User: The target is a bacterial calcineurin-like phosphoesterase domain-containing protein: MKRTLVIGDIHGCHQTFLSLLNKIHLNPESDTVILLGDYIDRGPESKQVIEEIINLQNRVKRVIPLMGNHEQAFLNYLQGNNREFYLMIGGAATLLSYGFTGDLLADNYRKIPKKHLEFFNNLLLYWEDAENIYVHAGLQPGVHLSQQPTEWLLWSRNEFITSGYDFGKRVIFGHTAFREPVIEPHQIGIDTGAIYGGSLTCLILPDLEFVSVPGPKRLPHLPQET

The starting design is an 81-residue minibinder: MKRKGNYSRRIVRAFRAIVRILRIILAIVRAAKDTASRERERYHGSGDTTTFNKADMAEEILSGAEEEIMYLIAEIEEEYL

In silico complex, binder last:
């Protein structure tokens, strides 16, 4: 039986991502892996996450990485656009992981490996199979998938989530973090806030199985009473 | 929700105070986010794309702050309170 494994927002949590991959026991020949975007920013190992996804693409027959709003913002940063905004949404962590130092508003493409630039430039805005639509953020109600504005695909929140609109297929999405997966008649949200100390969640289809691992704890381990 | 470990009274008291402060900040962040959302809606399609874009960016920044604070409170309550 062919499985589709859908993975939520990683945000630079490299060790968490490795832990999830070990737990789900991928079949490299038969499984399809869909990554919903937001691989970078906030977390400290953003470069390593990208390297790991590229390695995954080399060993798993079907890996479909989608663009998240953070990857779009990073590409805009590299072009010299909206750099202050990128830093305000956690972009400094990604730049530091690539070895940028000093003035993060300065242009320094030399620190991004060519294979990583190719990865970012080839990300898809959505994916579709017979049963589901996969997207980073959401869809505009009443708009055909082929006509969806990029703003909705990458940046929408409650305007999509609360709409209840039936797009004809179930929409699987990330972007907006919840403590637990959100399961509704026409949509499933799987961003469970790994970078914030929640969990990294994989949805396994068609069985609708959820597998998760804990994200990094943000608080230090404190001494307890003896 | 129960404390998960055996921590000193001083540590528990400090974390209760921190959570109280974080809930005040969360309320402020939510109010600011709601204001940005209303401004975004008000200026959508108005011709003032600068104000719309600033409100849109503010809403996104504040959504991230809201998520971060909510998860931090949850971690403190689950681990220490």

Where do they meet?

Expert: The binder's second helix runs from target Phe85 and Trp155, past Arg157, to a pocket around Ala177 and Tyr196. Both ends of the binder meet the target's C-terminal tail. All structures and binding effects here are computed, not measured.

User: With the start as the baseline, does Y71N undermine what the binder does well?

Expert: Yes, predicted binding falls sharply. Tyr71, on the binder's second helix, fills that pocket and hydrogen-bonds to the backbone of target Phe178 and Thr192. Asparagine is probably too small and polar to replace it, though this design has no reliable placement to inspect.

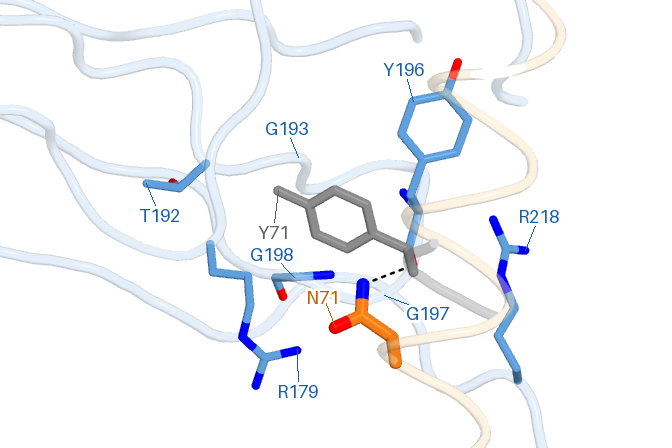
Y71N, with the old side chain gray, the new one orange, and target residues including Arg179, Thr192 and Tyr196 blue. The close-ups each come from a single predicted structure, whose polar contacts are dashed; only those that persist from model to model count as bonds in the text.

User: How do M57L and L72W together affect affinity?

Expert: Predicted affinity decreases greatly. On the binder's second helix, Met57 rests against target Phe85, and Leu72 against target Leu219. The new design cannot be placed with confidence, and neither mutation can be blamed alone.

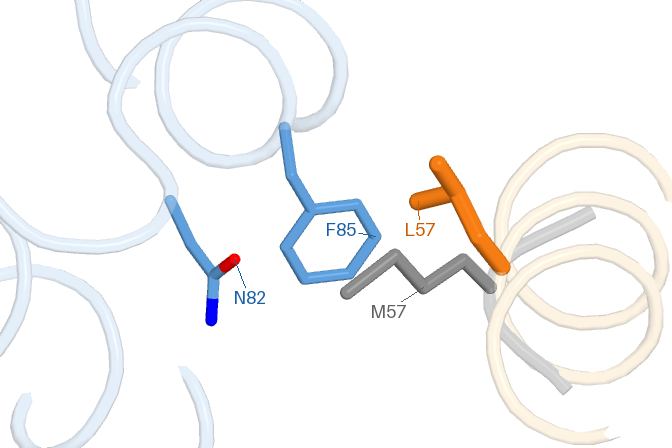
M57L overlaid on the baseline pose, beside target Asn82 and Phe85.

User: Characterise the effect of Y71L.

Expert: Very unfavourable: modelled binding suffers, and no dependable pose emerges. Leucine is hydrophobic but lacks the broad ring that lay against target Gly193 and Tyr196, suggesting that this pocket needs shape as well as greasiness.

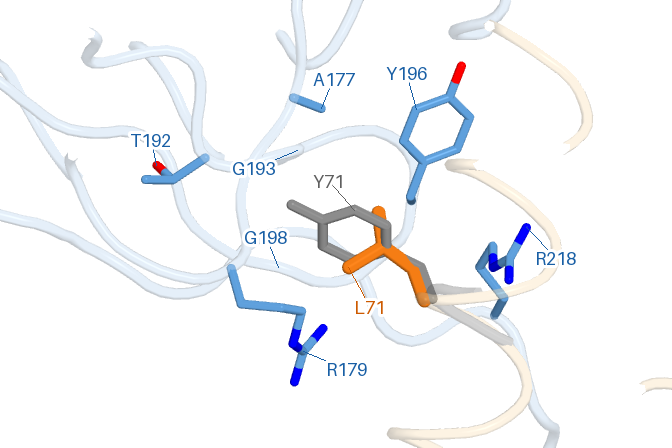
Y71L overlaid on the baseline pose, among target Ala177, Arg179 and Tyr196.

User: Is L72G an upgrade?

Expert: No, it is predicted to be a sideways move. Binder Leu72 touches target Leu219, whereas glycine makes no lasting contact, so that hydrophobic touch seems dispensable. The baseline keeps leucine.

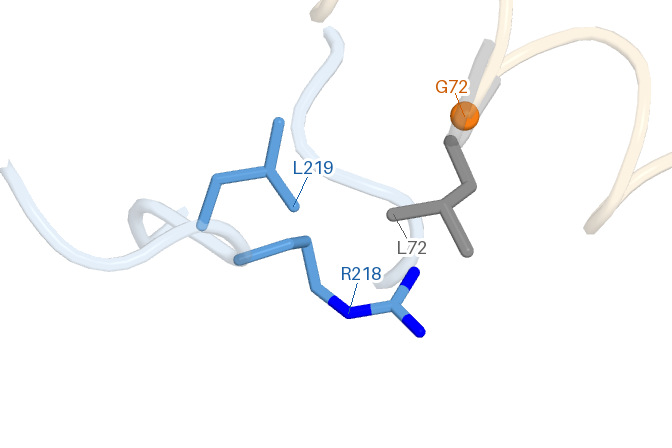
L72G beside target Arg218 and Leu219.

User: Rate E79Q as positive, negative or null for affinity.

Expert: Null, by the prediction. Glu79, near the end of the binder's second helix, forms a salt bridge with target Lys217. Neutral glutamine gives that up and only grazes target Leu219, Pro220 and His221. The bridge apparently adds little, and the baseline stands.

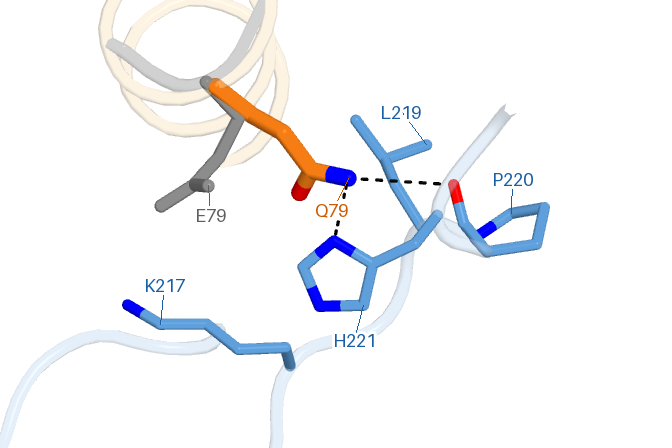
E79Q with target Lys217, Leu219, Pro220 and His221.

User: Should I expect Y71F to boost binding?

Expert: Yes, a large boost is predicted, and this becomes the baseline. Binder Phe71 loses the hydroxyl's hydrogen bonds, but keeps the ring against target Ala177, Arg179, Thr192, Gly193, Tyr196 and Gly198, and now also packs against Phe178. Burying a hydroxyl means stripping away its water, and those bonds may not have repaid the cost.

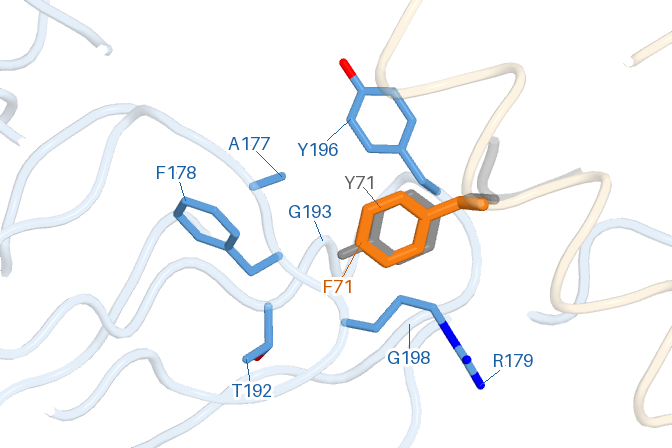
Y71F among target Ala177, Phe178, Arg179, Thr192 and Tyr196.

User: Do E68M and E75Y undermine this baseline?

Expert: Yes, predicted binding weakens. On the binder's second helix, Met68 still touches target Tyr196 but loses the salt bridge to Arg218. Binder Tyr75 stays against target Arg218 and Leu219 without glutamate's hydrogen bonds to their backbone. Binder Asn6 also loses its bond to target Gln224. The missing polar links may explain the decline, though the mutations are not separated.

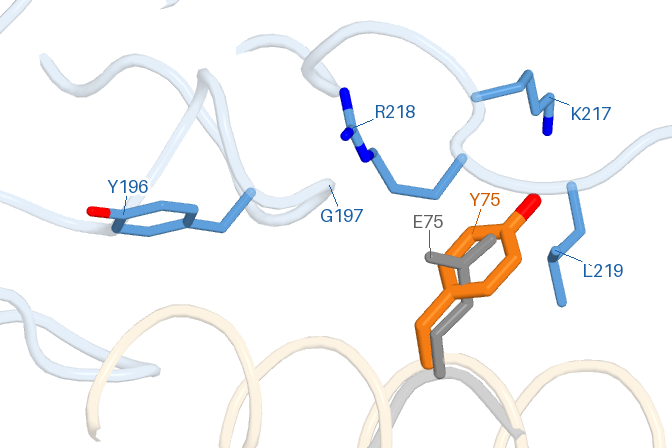
E75Y near target Tyr196, Arg218 and Leu219.

User: Evaluate E67V with E68I.

Expert: Computed affinity drops steeply, leaving no trustworthy pose. In the baseline, binder Glu67 pairs with target Arg157 and hydrogen-bonds to the backbone of Ala177, while binder Glu68 pairs with target Arg218. Valine and isoleucine cannot make these links, and their branching suits a helix less well. Either factor could contribute.

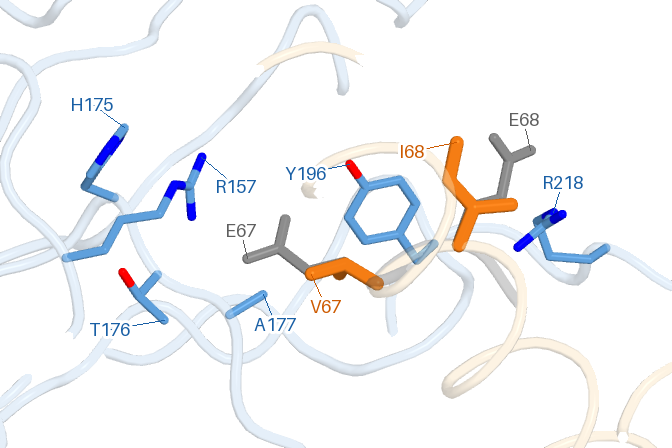
E67V and E68I overlaid on the baseline pose, near target Arg157, Ala177, Tyr196 and Arg218.

User: How would you characterise R40K with E75G?

Expert: Favourable: predicted binding improves, and both mutations join the baseline. Arg40, on the binder's first helix, paired with target Glu151 at the start, but by now has no stable contact, and neither does lysine. Binder Gly75 gives up the bonds to the target's tail and just brushes Leu219, which binder Leu72 no longer rests on. These contacts do not explain the gain.

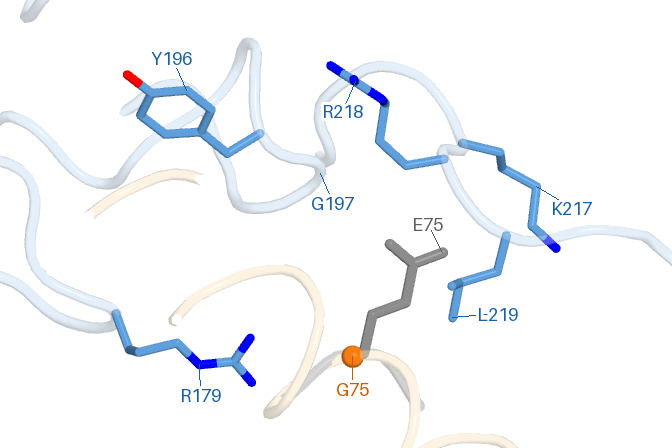
E75G near target Lys217, Arg218 and Leu219.

User: Is F71A an upgrade over that design?

Expert: No, it is a severe predicted downgrade. Where binder Phe71 filled the pocket, alanine reaches only target Tyr196 and Arg218, and binder Asn6 lets go of the target's tail. New contacts appear, including binder Lys40 with target Glu159, but they apparently cannot make up for the ring.

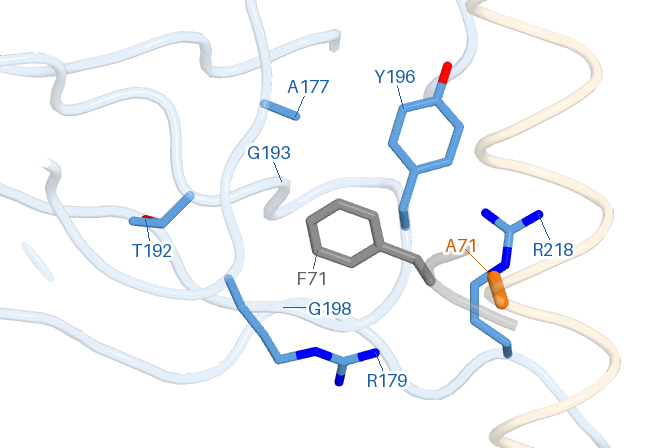
F71A among target Arg179, Thr192, Tyr196 and Arg218.

User: How does E60F rate for affinity?

Expert: Negative, according to the prediction. Glu60, on the binder's second helix, lies against target Phe85 and Trp155, hydrogen-bonds to target Asn69 and pairs with Arg157. Phenylalanine keeps the packing and adds target Ile89, but loses the polar links. Despite its aromatic walls, this spot seems to want a carboxylate.

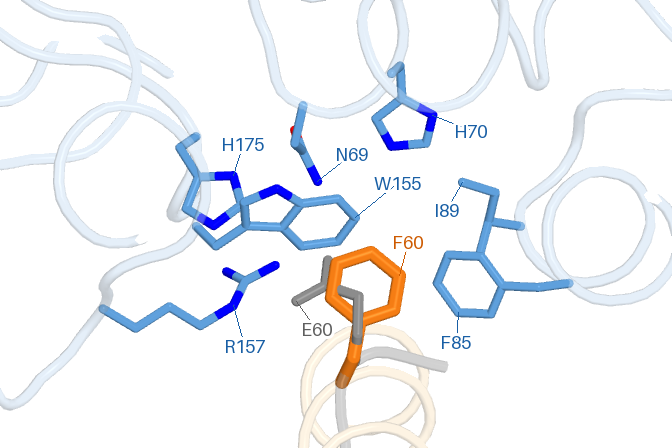
E60F with target Asn69, Phe85, Ile89, Trp155 and Arg157.

User: Is a boost likely from I61Q?

Expert: No, a decline is predicted. Binder Ile61, next along the helix, covers target Phe85 and Met88, while glutamine retains only Met88. A polar amide is probably a poorer match for this oily patch.

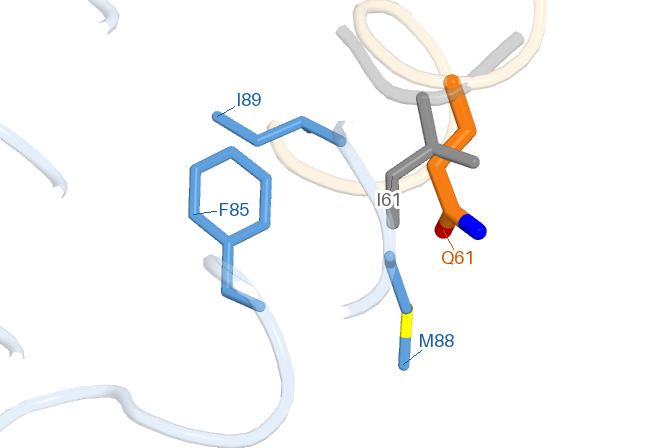
I61Q beside target Phe85, Met88 and Ile89.

User: Do N6Q and E41R undermine the baseline?

Expert: No, the design keeps pace in predicted binding, without replacing it. In the binder's opening loop, Gln6 keeps the backbone pairing with target Glu225, which needs no particular side chain. The bond to target Gln224 goes, as does binder Tyr7's contact with target Pro223, at little apparent cost. Position 41, on the binder's first helix, has no persistent target contact either way.

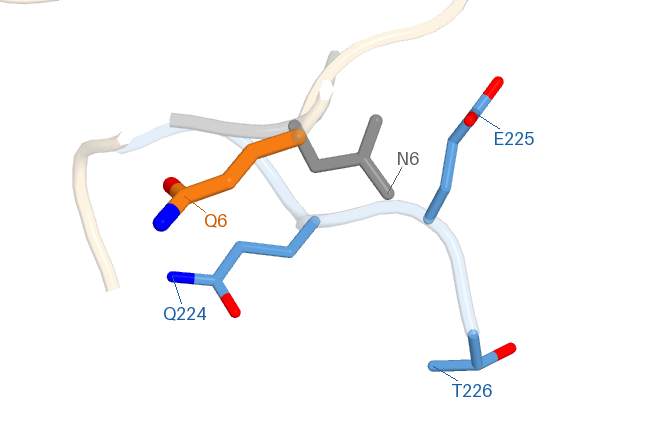
N6Q beside target Gln224, Glu225 and Thr226.

User: What do F71M and A74D do to affinity?

Expert: Modelled affinity decreases sharply. Binder Met71 retains only target Arg179 and Tyr196 from the pocket. A helical turn away, binder Ala74 sat against target Arg179, which aspartate hardly reaches despite its opposite charge. Binder Asn6 also loses some of its hold. Losing the ring is a plausible cause, but A74D may share the blame.

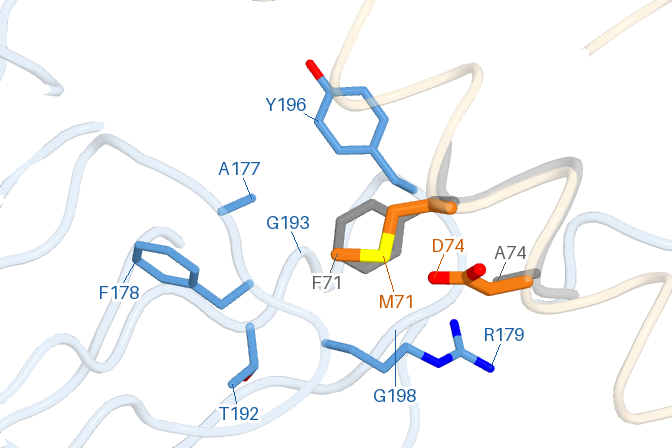
F71M and A74D among target Phe178, Arg179 and Tyr196.

User: Characterise G5H with F15M.

Expert: Neutral: predicted binding is about the same, so the baseline stays. In the binder's opening loop, His5 leans on target Gln224, which glycine only skimmed. On its first helix, Met15 largely gives up phenylalanine's contact with target Leu222, while binder Ile11 gains target Pro223. These changes may cancel, or each may matter little.

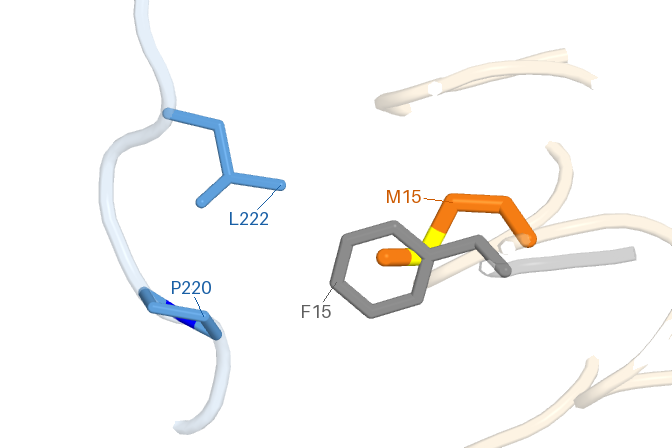
F15M beside target Pro220 and Leu222.

User: Would D56L be an upgrade?

Expert: Yes, it is a predicted upgrade and becomes the baseline. Asp56, on the binder's second helix, has no stable target partner, whereas leucine settles against target Trp155. Covering that ring with a hydrophobic side chain probably helps. Binder Lys40 also gains a salt bridge to target Glu159, and binder His44 a hydrogen bond to target Glu151, although binder Glu59 now approaches the like-charged Glu159.

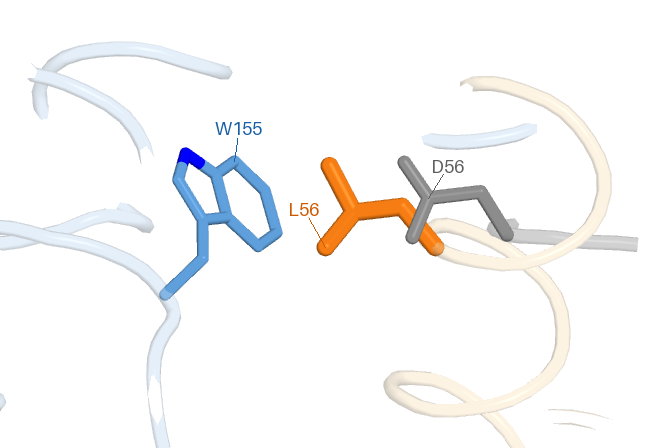
D56L beside target Trp155.

User: Rate E67D with E79Q.

Expert: Most likely null, as computed, and neither is kept. The shorter binder Asp67 still touches target Tyr196 but loses Arg157 and Ala177, and binder Phe71 loses target Phe178. Binder Gln79 trades contact with target Leu219 for a hydrogen bond to the backbone of Pro220. The salt bridge from binder Glu67 thus seems dispensable, at least in this pairing.

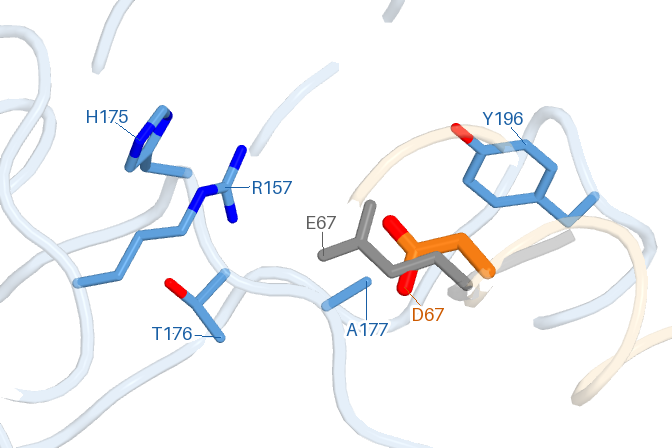
E67D near target Arg157, Ala177 and Tyr196.

User: Should I expect a boost from E60L with A74T?

Expert: No, expect a large decline in predicted binding. Binder Leu60 stays against target Phe85 and Trp155 but loses target Asn69 and Arg157, and binder Thr74 scarcely meets target Arg179, where alanine sat. The contacts recently gained by binder Lys40, His44 and Leu56 vanish, though binder Phe71 adds a backbone hydrogen bond to target Arg179. The result echoes E60F, but A74T may contribute.

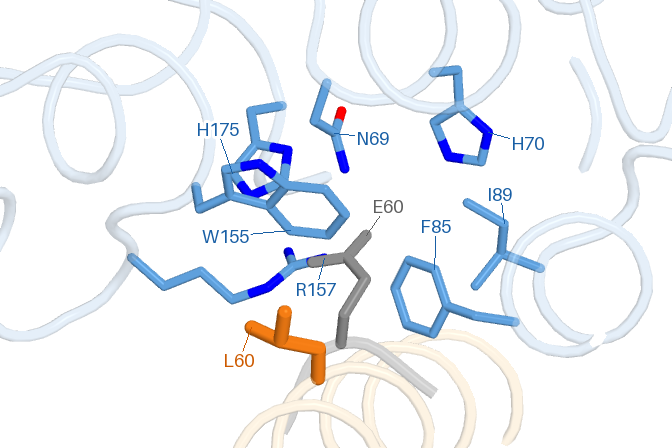
E60L with target Asn69, Phe85, Trp155 and Arg157.

User: Which design ranks highest overall?

Expert: The one carrying R40K, D56L, Y71F and E75G, predicted to bind far better than the start: MKRKGNYSRRIVRAFRAIVRILRIILAIVRAAKDTASREKERYHGSGDTTTFNKALMAEEILSGAEEEIMFLIAGIEEEYL

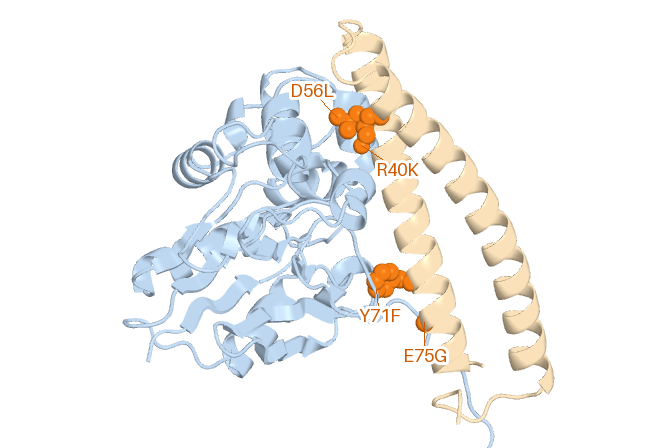
The final complex, with the target pale blue, the binder pale orange, and side chains that differ from the start as orange spheres.

User: What does this target want from a binder?

Expert: Above all, the predictions favour phenylalanine at binder position 71, in the pocket between target Ala177, Arg179 and Tyr196. Tyrosine does much less well, and every design without a ring there fares badly. They also favour glutamate at binder position 60, reaching target Asn69 and Arg157, flanked by hydrophobic side chains: Leu56 on target Trp155, and Ile61 on target Phe85 and Met88.

Evidence from paired mutations is less direct, but supports keeping the binder's acids at 67 and 68 and its small alanine at 74, and taking Lys40 and Gly75 together. The binder tolerates the changes tried at 5, 6, 15, 41 and 79, as well as glycine at 72. The predictions argue against emptying the aromatic pocket, putting polar groups on the hydrophobic patches, and swapping the acids that face the target's arginines for hydrophobic side chains.